The target was the transcription regulator TrmB N-terminal domain-containing protein from Candidatus Pacearchaeota.

Target sequence: MIKGYNKYEELAEYLHGFYTLQTLADRLKVSRTKAIYVIHRLRKLGFVKTTYGAGNKRLYNISLRNKQKGISYTEVINNSAPSPGLKLTESTEPYYIHDRKPSNEETLIYAIKQRDVRFIIASLVLFRKINNWSLLYNLAKKENLVCEICVLYEVARKIVRKVKRMPKRFINLAKNNIGNKFIYIINGISSDDFKNVEKKWKVYVPLNYSDLAEYSI

Starting binder sequence: GMTPRQERIAAVLKAAQRQYERNLETGSDAEDDAIHDRLEEYVSPAEFMLELDLLGERERREAAQ

Predicted structure:
């Protein structure tokens, strides 16, 4: 190992493998608090991917190869999940972004495009983390998802804590995107619980409150 | 002996340890990283590692009494 370039790179190569917090602390012969900090440093450099084992306990996959893989949209969603029940399993064909971390705005658009109820439910928390509403609008407009964003925002406001208020400018622009016919987020699925939101935007909501129980625990 | 700065850092680290344990149960990697990023505004990584060692040693001595 070349001294002075990255001692955490040497550490990641030495550790290579899967760890709980405790097994990592044991191997390094350090306190749990120090082990958490080592994980933080390794993750910042891209060497750690977190998975979940039995009982939703975190397992840290430490490897130099993790940096080469990049980060998936599923990882961004799972990093924001408010409870273990909302975490998505990584698909067999994950979409990785190399060179940069995708924004929450991009990740929200990605999740809606999956047309999958689990992705839609898991993504609602991302509305809490929207920092660039102009970016979100432009991405949604490009993908023809502006009204879908608005209807899901209204659902998120009702069930996700600390969702920021959508700017009035966004709402006013979005109203120009309402079409003549109702559209589906997930074909054939509409809501019994969110009919007023559906009518407002002419978008069927593929969710009832019973689908959102993990947000109330 | 510890400087006043070292004492403040040690107190903050002890409080952060309790937060980390809670985060292992219900939190996320991002919440853990946010704690450390905030602390790194005040201390270098090397100083932080040293203070963690000093805190651990002190706690072991206190438990032995």

All structures and effects on binding described here were computed, not measured.

## Variant 1: F48I

The F48I mutation in binder helix 3 made predicted binding much stronger. Both side chains packed against target Y37, so the smaller, branched isoleucine may simply have fitted that ring better. Elsewhere, binder Q17 gained packing on target I36 and binder E40 a hydrogen bond to target H40, while packing on target T33 and T50 was reduced. This variant became the current lead.

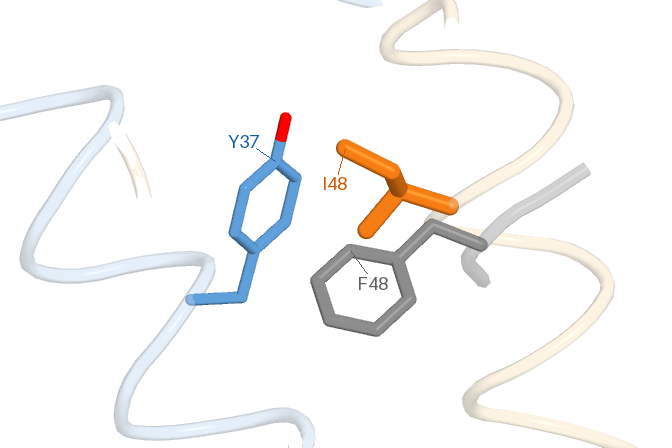
F48I beside target Y37, with the old side chain in gray, the new one in orange and the target in blue. Each close-up shows one of several predicted models, with close polar atoms joined by dashes; the text goes by what most predictions agree on, which may be fewer bonds.

## Variant 2: Y20I

Predicted binding was essentially unchanged by Y20I in helix 1, and the current lead stood. Isoleucine kept the packing on target I36 but lost tyrosine's contacts with target L21 and Y60, including a hydrogen bond to the latter. Those contacts appeared dispensable in this background.

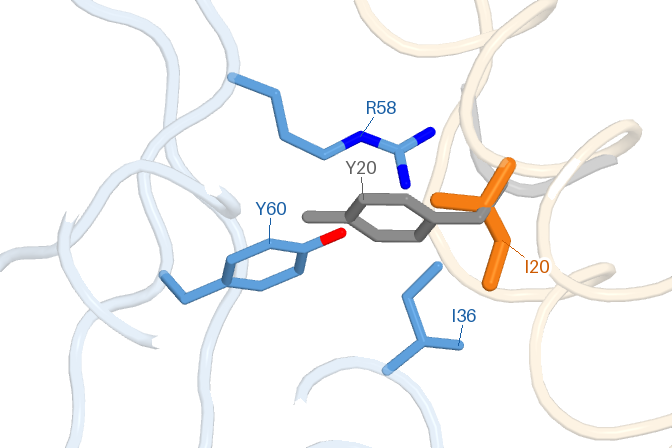
Y20I with target I36, R58 and Y60, the old binder superimposed on the new.

## Variant 3: E40D and L55G

Together, E40D in helix 2 and L55G in helix 3 were predicted to weaken binding greatly, and neither was kept. The shorter aspartate retained the polar contacts with target Y37, H40, R41 and K44 but no longer packed on Y37. Glycine removed a marginal contact with target T33 and may have destabilized its helix. The binder also shifted, separating its M49 from target Y37 and breaking the salt bridge from its D53 to target K34.

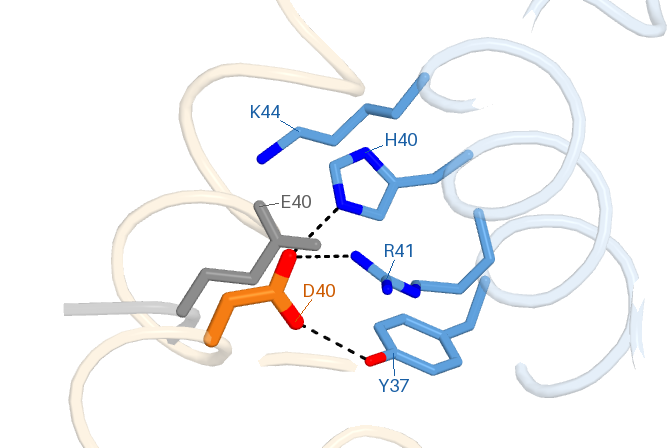
E40D among target Y37, H40, R41 and K44, with the old binder overlaid.

## Variant 4: E21Y and I48R

With E21Y in helix 1 and I48R, predicted binding was far weaker than for the current lead. Tyrosine replaced a salt bridge to target R32 with packing alone. Arginine still lay against target Y37, but brought positive charge to a surface already rich in it, and binder E40 lost its packing on that ring. Either mutation could have been responsible, and both were dropped.

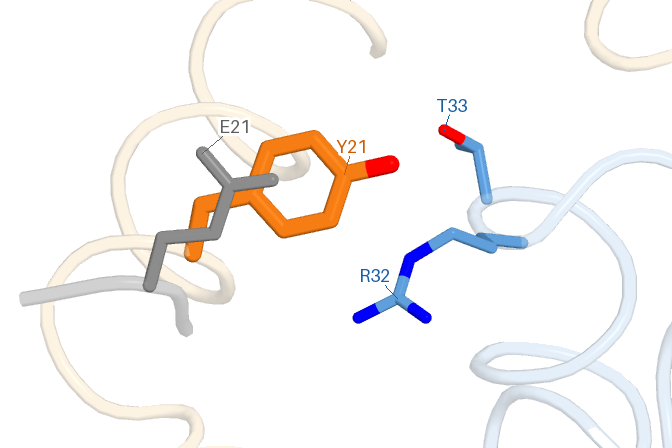
E21Y near target R32 and T33, with the old binder overlaid.

## Variant 5: I48V

Shortening the side chain with I48V left predicted binding about the same, so isoleucine stayed. Valine preserved the packing on target Y37, consistent with this site suiting a compact, branched hydrophobic residue better than phenylalanine.

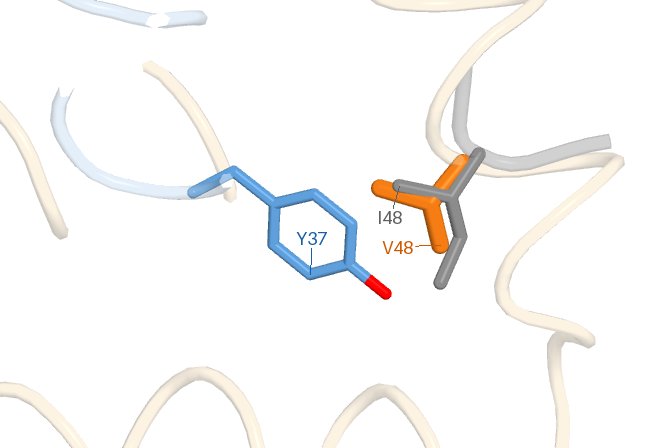
I48V next to target Y37.

## Variant 6: Q17T

The helix 1 mutation Q17T had no appreciable effect on predicted binding and was not adopted. Like glutamine, threonine hydrogen-bonded to target T33 and packed on target I36, which probably explained their equivalence.

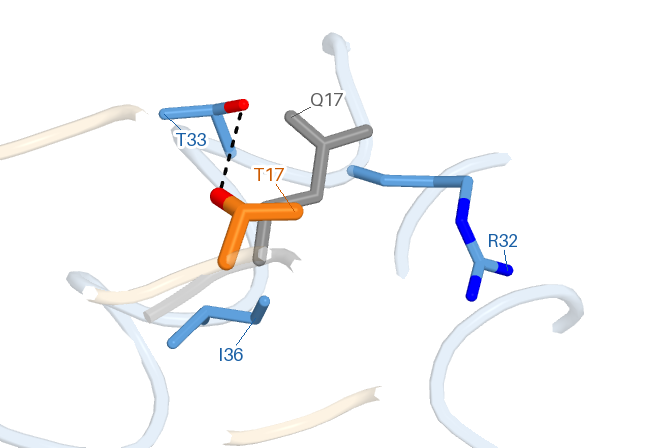
Q17T with target R32, T33 and I36.

## Variant 7: L24F and D32V

Combining L24F, in the loop after helix 1, with D32V in helix 2 was predicted to strengthen binding, and the pair entered the current lead. The mutated residues' own contacts did not explain the gain: phenylalanine, much like leucine, only grazed the target strand at N56 to R58, and valine traded a salt bridge with target R58 for slight contact with target I36.

The benefit may have been indirect. Binder Y20 gained a backbone hydrogen bond with target R58, and binder D29 moved its hydrogen bond from target T50 to Y60, on which it also packed.

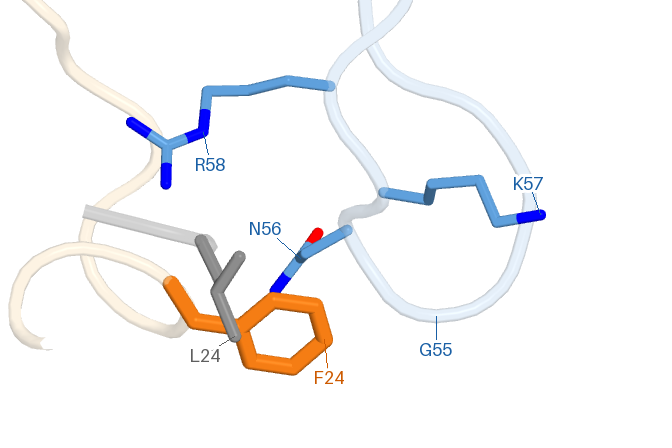
L24F alongside target G55, N56, K57 and R58.

## Variant 8: Y20H and S28T

Predicted binding weakened when Y20H was paired with the loop mutation S28T, and both were set aside. Histidine kept the packing on target L21 and I36 and hydrogen-bonded to target Y60, but lost tyrosine's contacts with target R58. Threonine gave up a faint contact with target Y52. Binder D29 also disengaged from target Y60, and binder G27 from target Y52, suggesting that the pair disturbed the network around the loop.

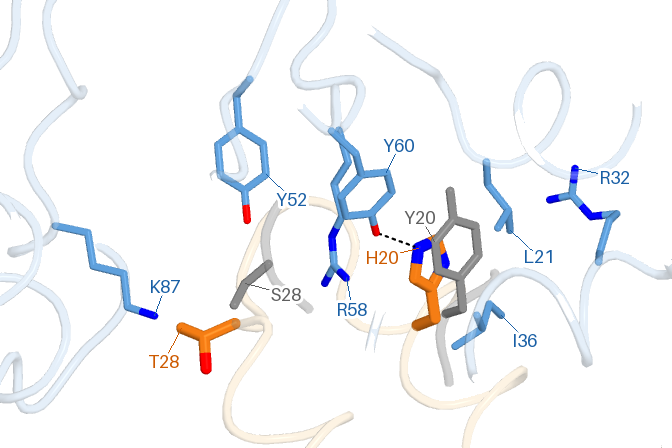
Y20H and S28T with target L21, I36, Y52, R58, Y60 and nearby residues.

## Variant 9: E25I and D29A

The variant carrying E25I and D29A showed much weaker predicted binding and was discarded. Isoleucine increased the loop's packing on target N56. Alanine, however, removed the salt bridges to target R43 and R58 and the contacts with target Y60, leaving only a slight touch on R43. Loss of this well-connected carboxylate was the likelier cause, although it was not tested alone.

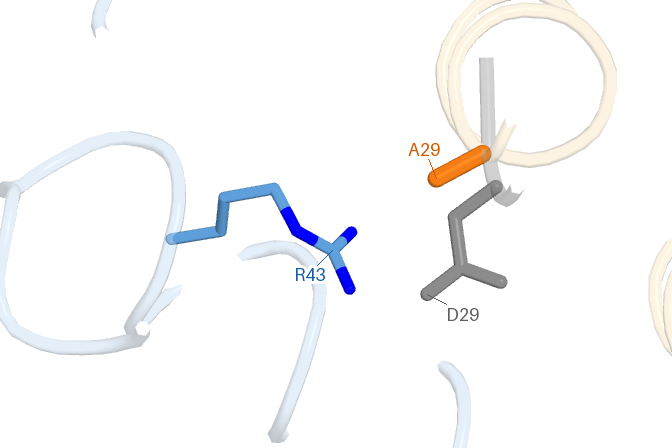
D29A facing target R43, with the old binder overlaid.

## Variant 10: F24G and E25D

The adjacent mutations F24G and E25D gave stronger predicted binding, and this variant became the current lead. Where the old residues had only brushed the target strand, glycine formed a backbone hydrogen bond with target R58, and aspartate packed on target K57 and bonded to R58 main chain to main chain. Binder Y20 exchanged its hydrogen bond with R58 for one with target Y60. Glycine's conformational freedom may have let the loop settle against the strand, but the two contributions were not separated.

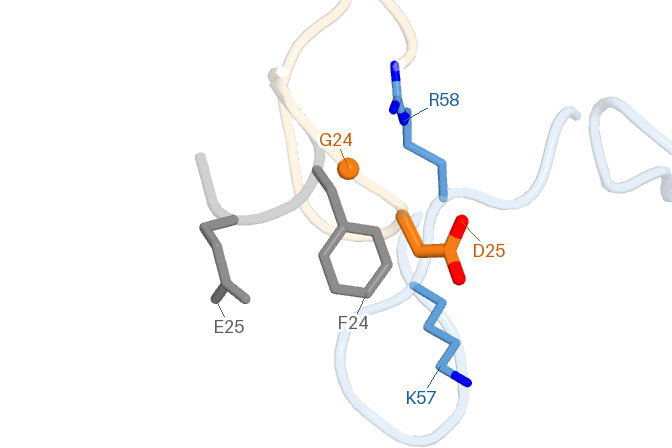
F24G and E25D beside target K57 and R58, with the old binder overlaid.

## Variant 11: T26F and D33N

Introducing T26F in the loop and D33N in helix 2 was predicted to weaken binding, so the current lead was retained. Phenylalanine extended threonine's packing on target N56 and K57 to G55. Neutral asparagine kept the hydrogen bond to target H40 but lost the salt bridge to target R43, a loss that may have outweighed the added packing.

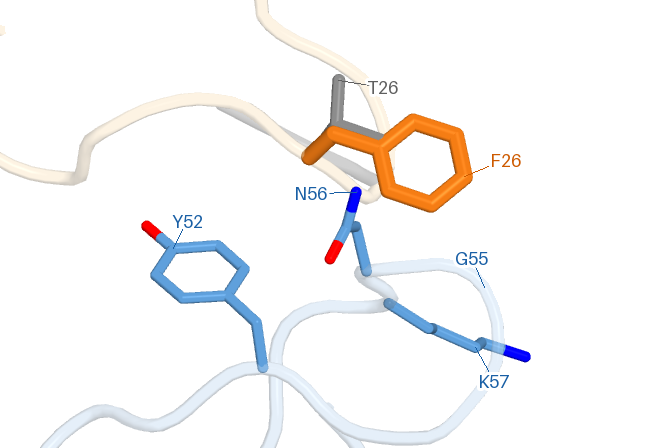
T26F with target Y52, G55, N56 and K57.

## Variant 12: D25E and T26N

D25E with T26N roughly matched the current lead in predicted binding and was not carried forward. Glutamate kept the main-chain bond to target R58 and added a salt bridge to target K57, while asparagine lost threonine's packing on K57. These changes may have offset each other, or each mattered little.

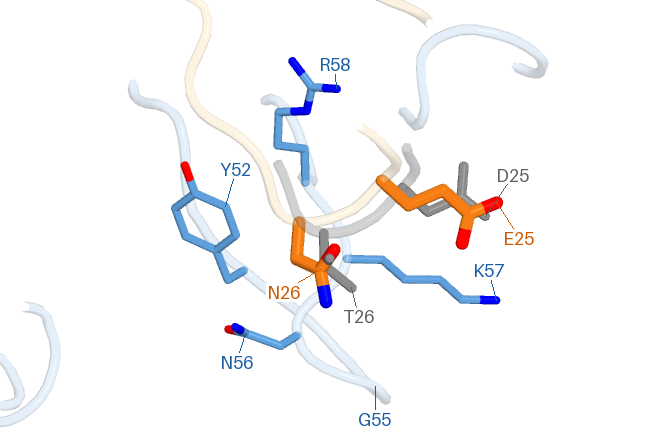
D25E and T26N near target Y52 and G55 to R58.

## Variant 13: D37E and D53E

Lengthening two acidic side chains, through D37E in helix 2 and D53E in helix 3, made little difference to predicted binding. Binder residue 37 exchanged a salt bridge with target K44 for packing on target H40, and binder residue 53 kept its salt bridge to target K34. Binder E40 still paired with K44, perhaps cushioning the exchange. The current lead kept both aspartates.

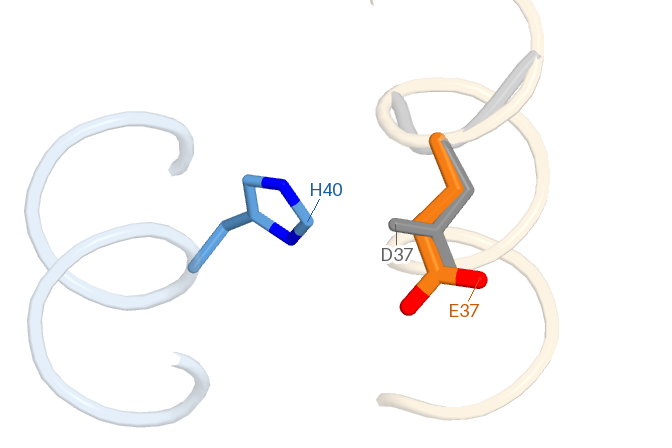
D37E next to target H40, with the old binder overlaid.

## Variant 14: L55A

Predicted binding held steady with L55A, which was not retained. Leucine had made only glancing contact with target T33, and alanine made no consistent contact. Loss of the leucine side chain was therefore unlikely to explain variant 3, leaving E40D, glycine's effect on the helix, or both.

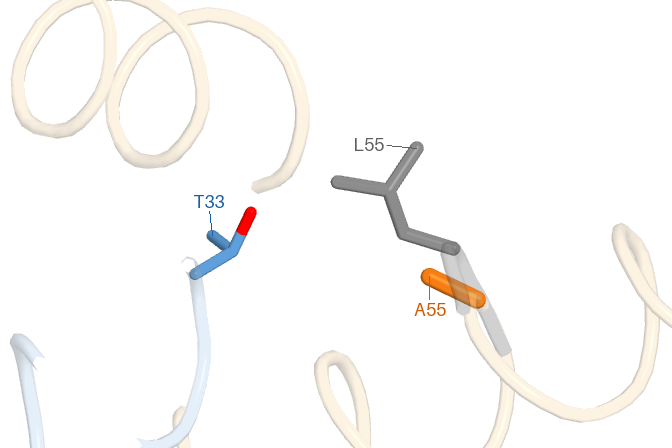
L55A near target T33.

## Variant 15: G27Y

On its own, G27Y made predicted binding weaker, and glycine stayed. Tyrosine reached target P82, S83 and P84 and preserved the backbone hydrogen bond to target R58. However, the bond to target Y52 disappeared, as did the salt bridge from binder E21 to target R32. The new packing apparently did not repay the cost of fitting a bulky residue into the loop.

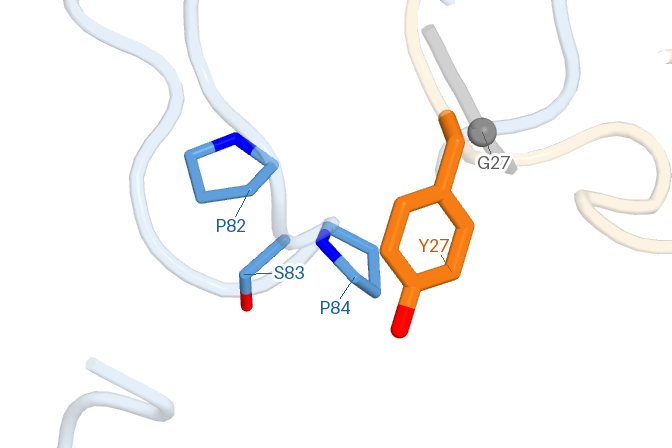
G27Y against target P82, S83 and P84, with the old binder overlaid.

## Variant 16: Y20M and E40Y

Pairing Y20M with E40Y was predicted to weaken binding sharply, and neither was kept. Methionine retained packing on target I36 but lost target L21, R58 and Y60. The new tyrosine packed on target Y37 and H40 without glutamate's hydrogen bonds to them or its salt bridges to target R41 and K44. Because Y20I had been tolerated, albeit in an earlier background, E40Y was the more plausible cause.

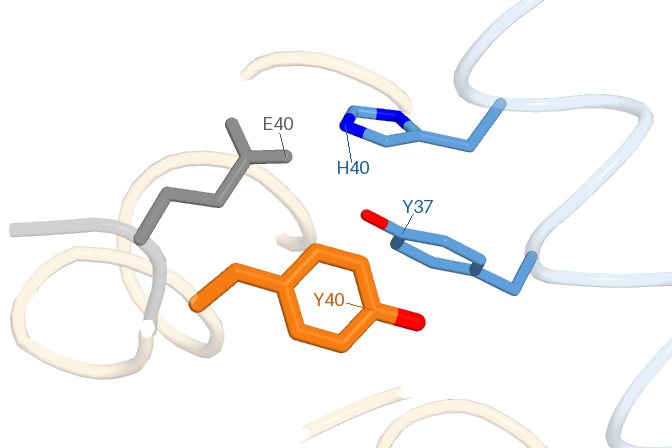
E40Y with target Y37 and H40, the old binder superimposed on the new.

## Overall best design

Variant 10 was the best design, with much stronger predicted binding than the starting sequence, from which it differed by L24G, E25D, D32V and F48I.

Final binder sequence: GMTPRQERIAAVLKAAQRQYERNGDTGSDAEVDAIHDRLEEYVSPAEIMLELDLLGERERREAAQ

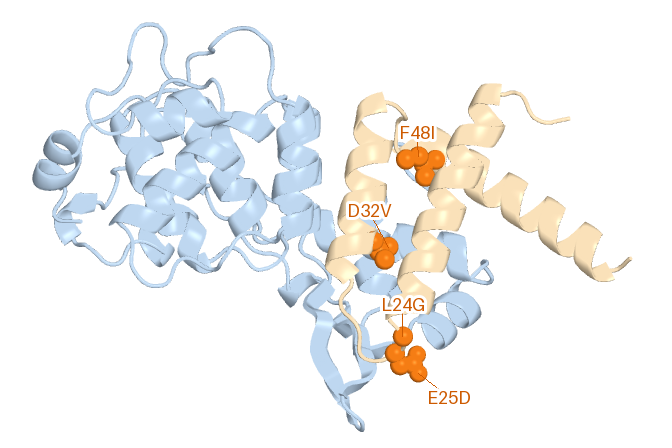
The final complex, with the target in pale blue, the binder in pale orange and side chains that differ from the start as orange spheres.

## What the predictions favored

The predictions favored a binder that met this target's basic surface with acidic side chains. Binder D29, D33 and E40 engaged target R41, R43, K44 and R58, supported by binder E21 and D53 opposite target R32 and K34. Around target Y37, the preferred arrangement was isoleucine or valine at binder position 48, alongside packing from binder H36, M49 and L52. The favored binder loop had glycine at 24 and 27 and aspartate or glutamate at 25, with backbone hydrogen bonds to target Y52 and R58.

Binder positions 17, 37, 53 and 55 tolerated modest substitutions, and position 20 accepted isoleucine. The predictions disfavored phenylalanine at 48 and tyrosine at 27. On the less certain evidence of paired mutations, they also argued against neutralizing the acids at 21, 29, 33 or 40, shortening E40, and placing arginine at 48 or glycine at 55.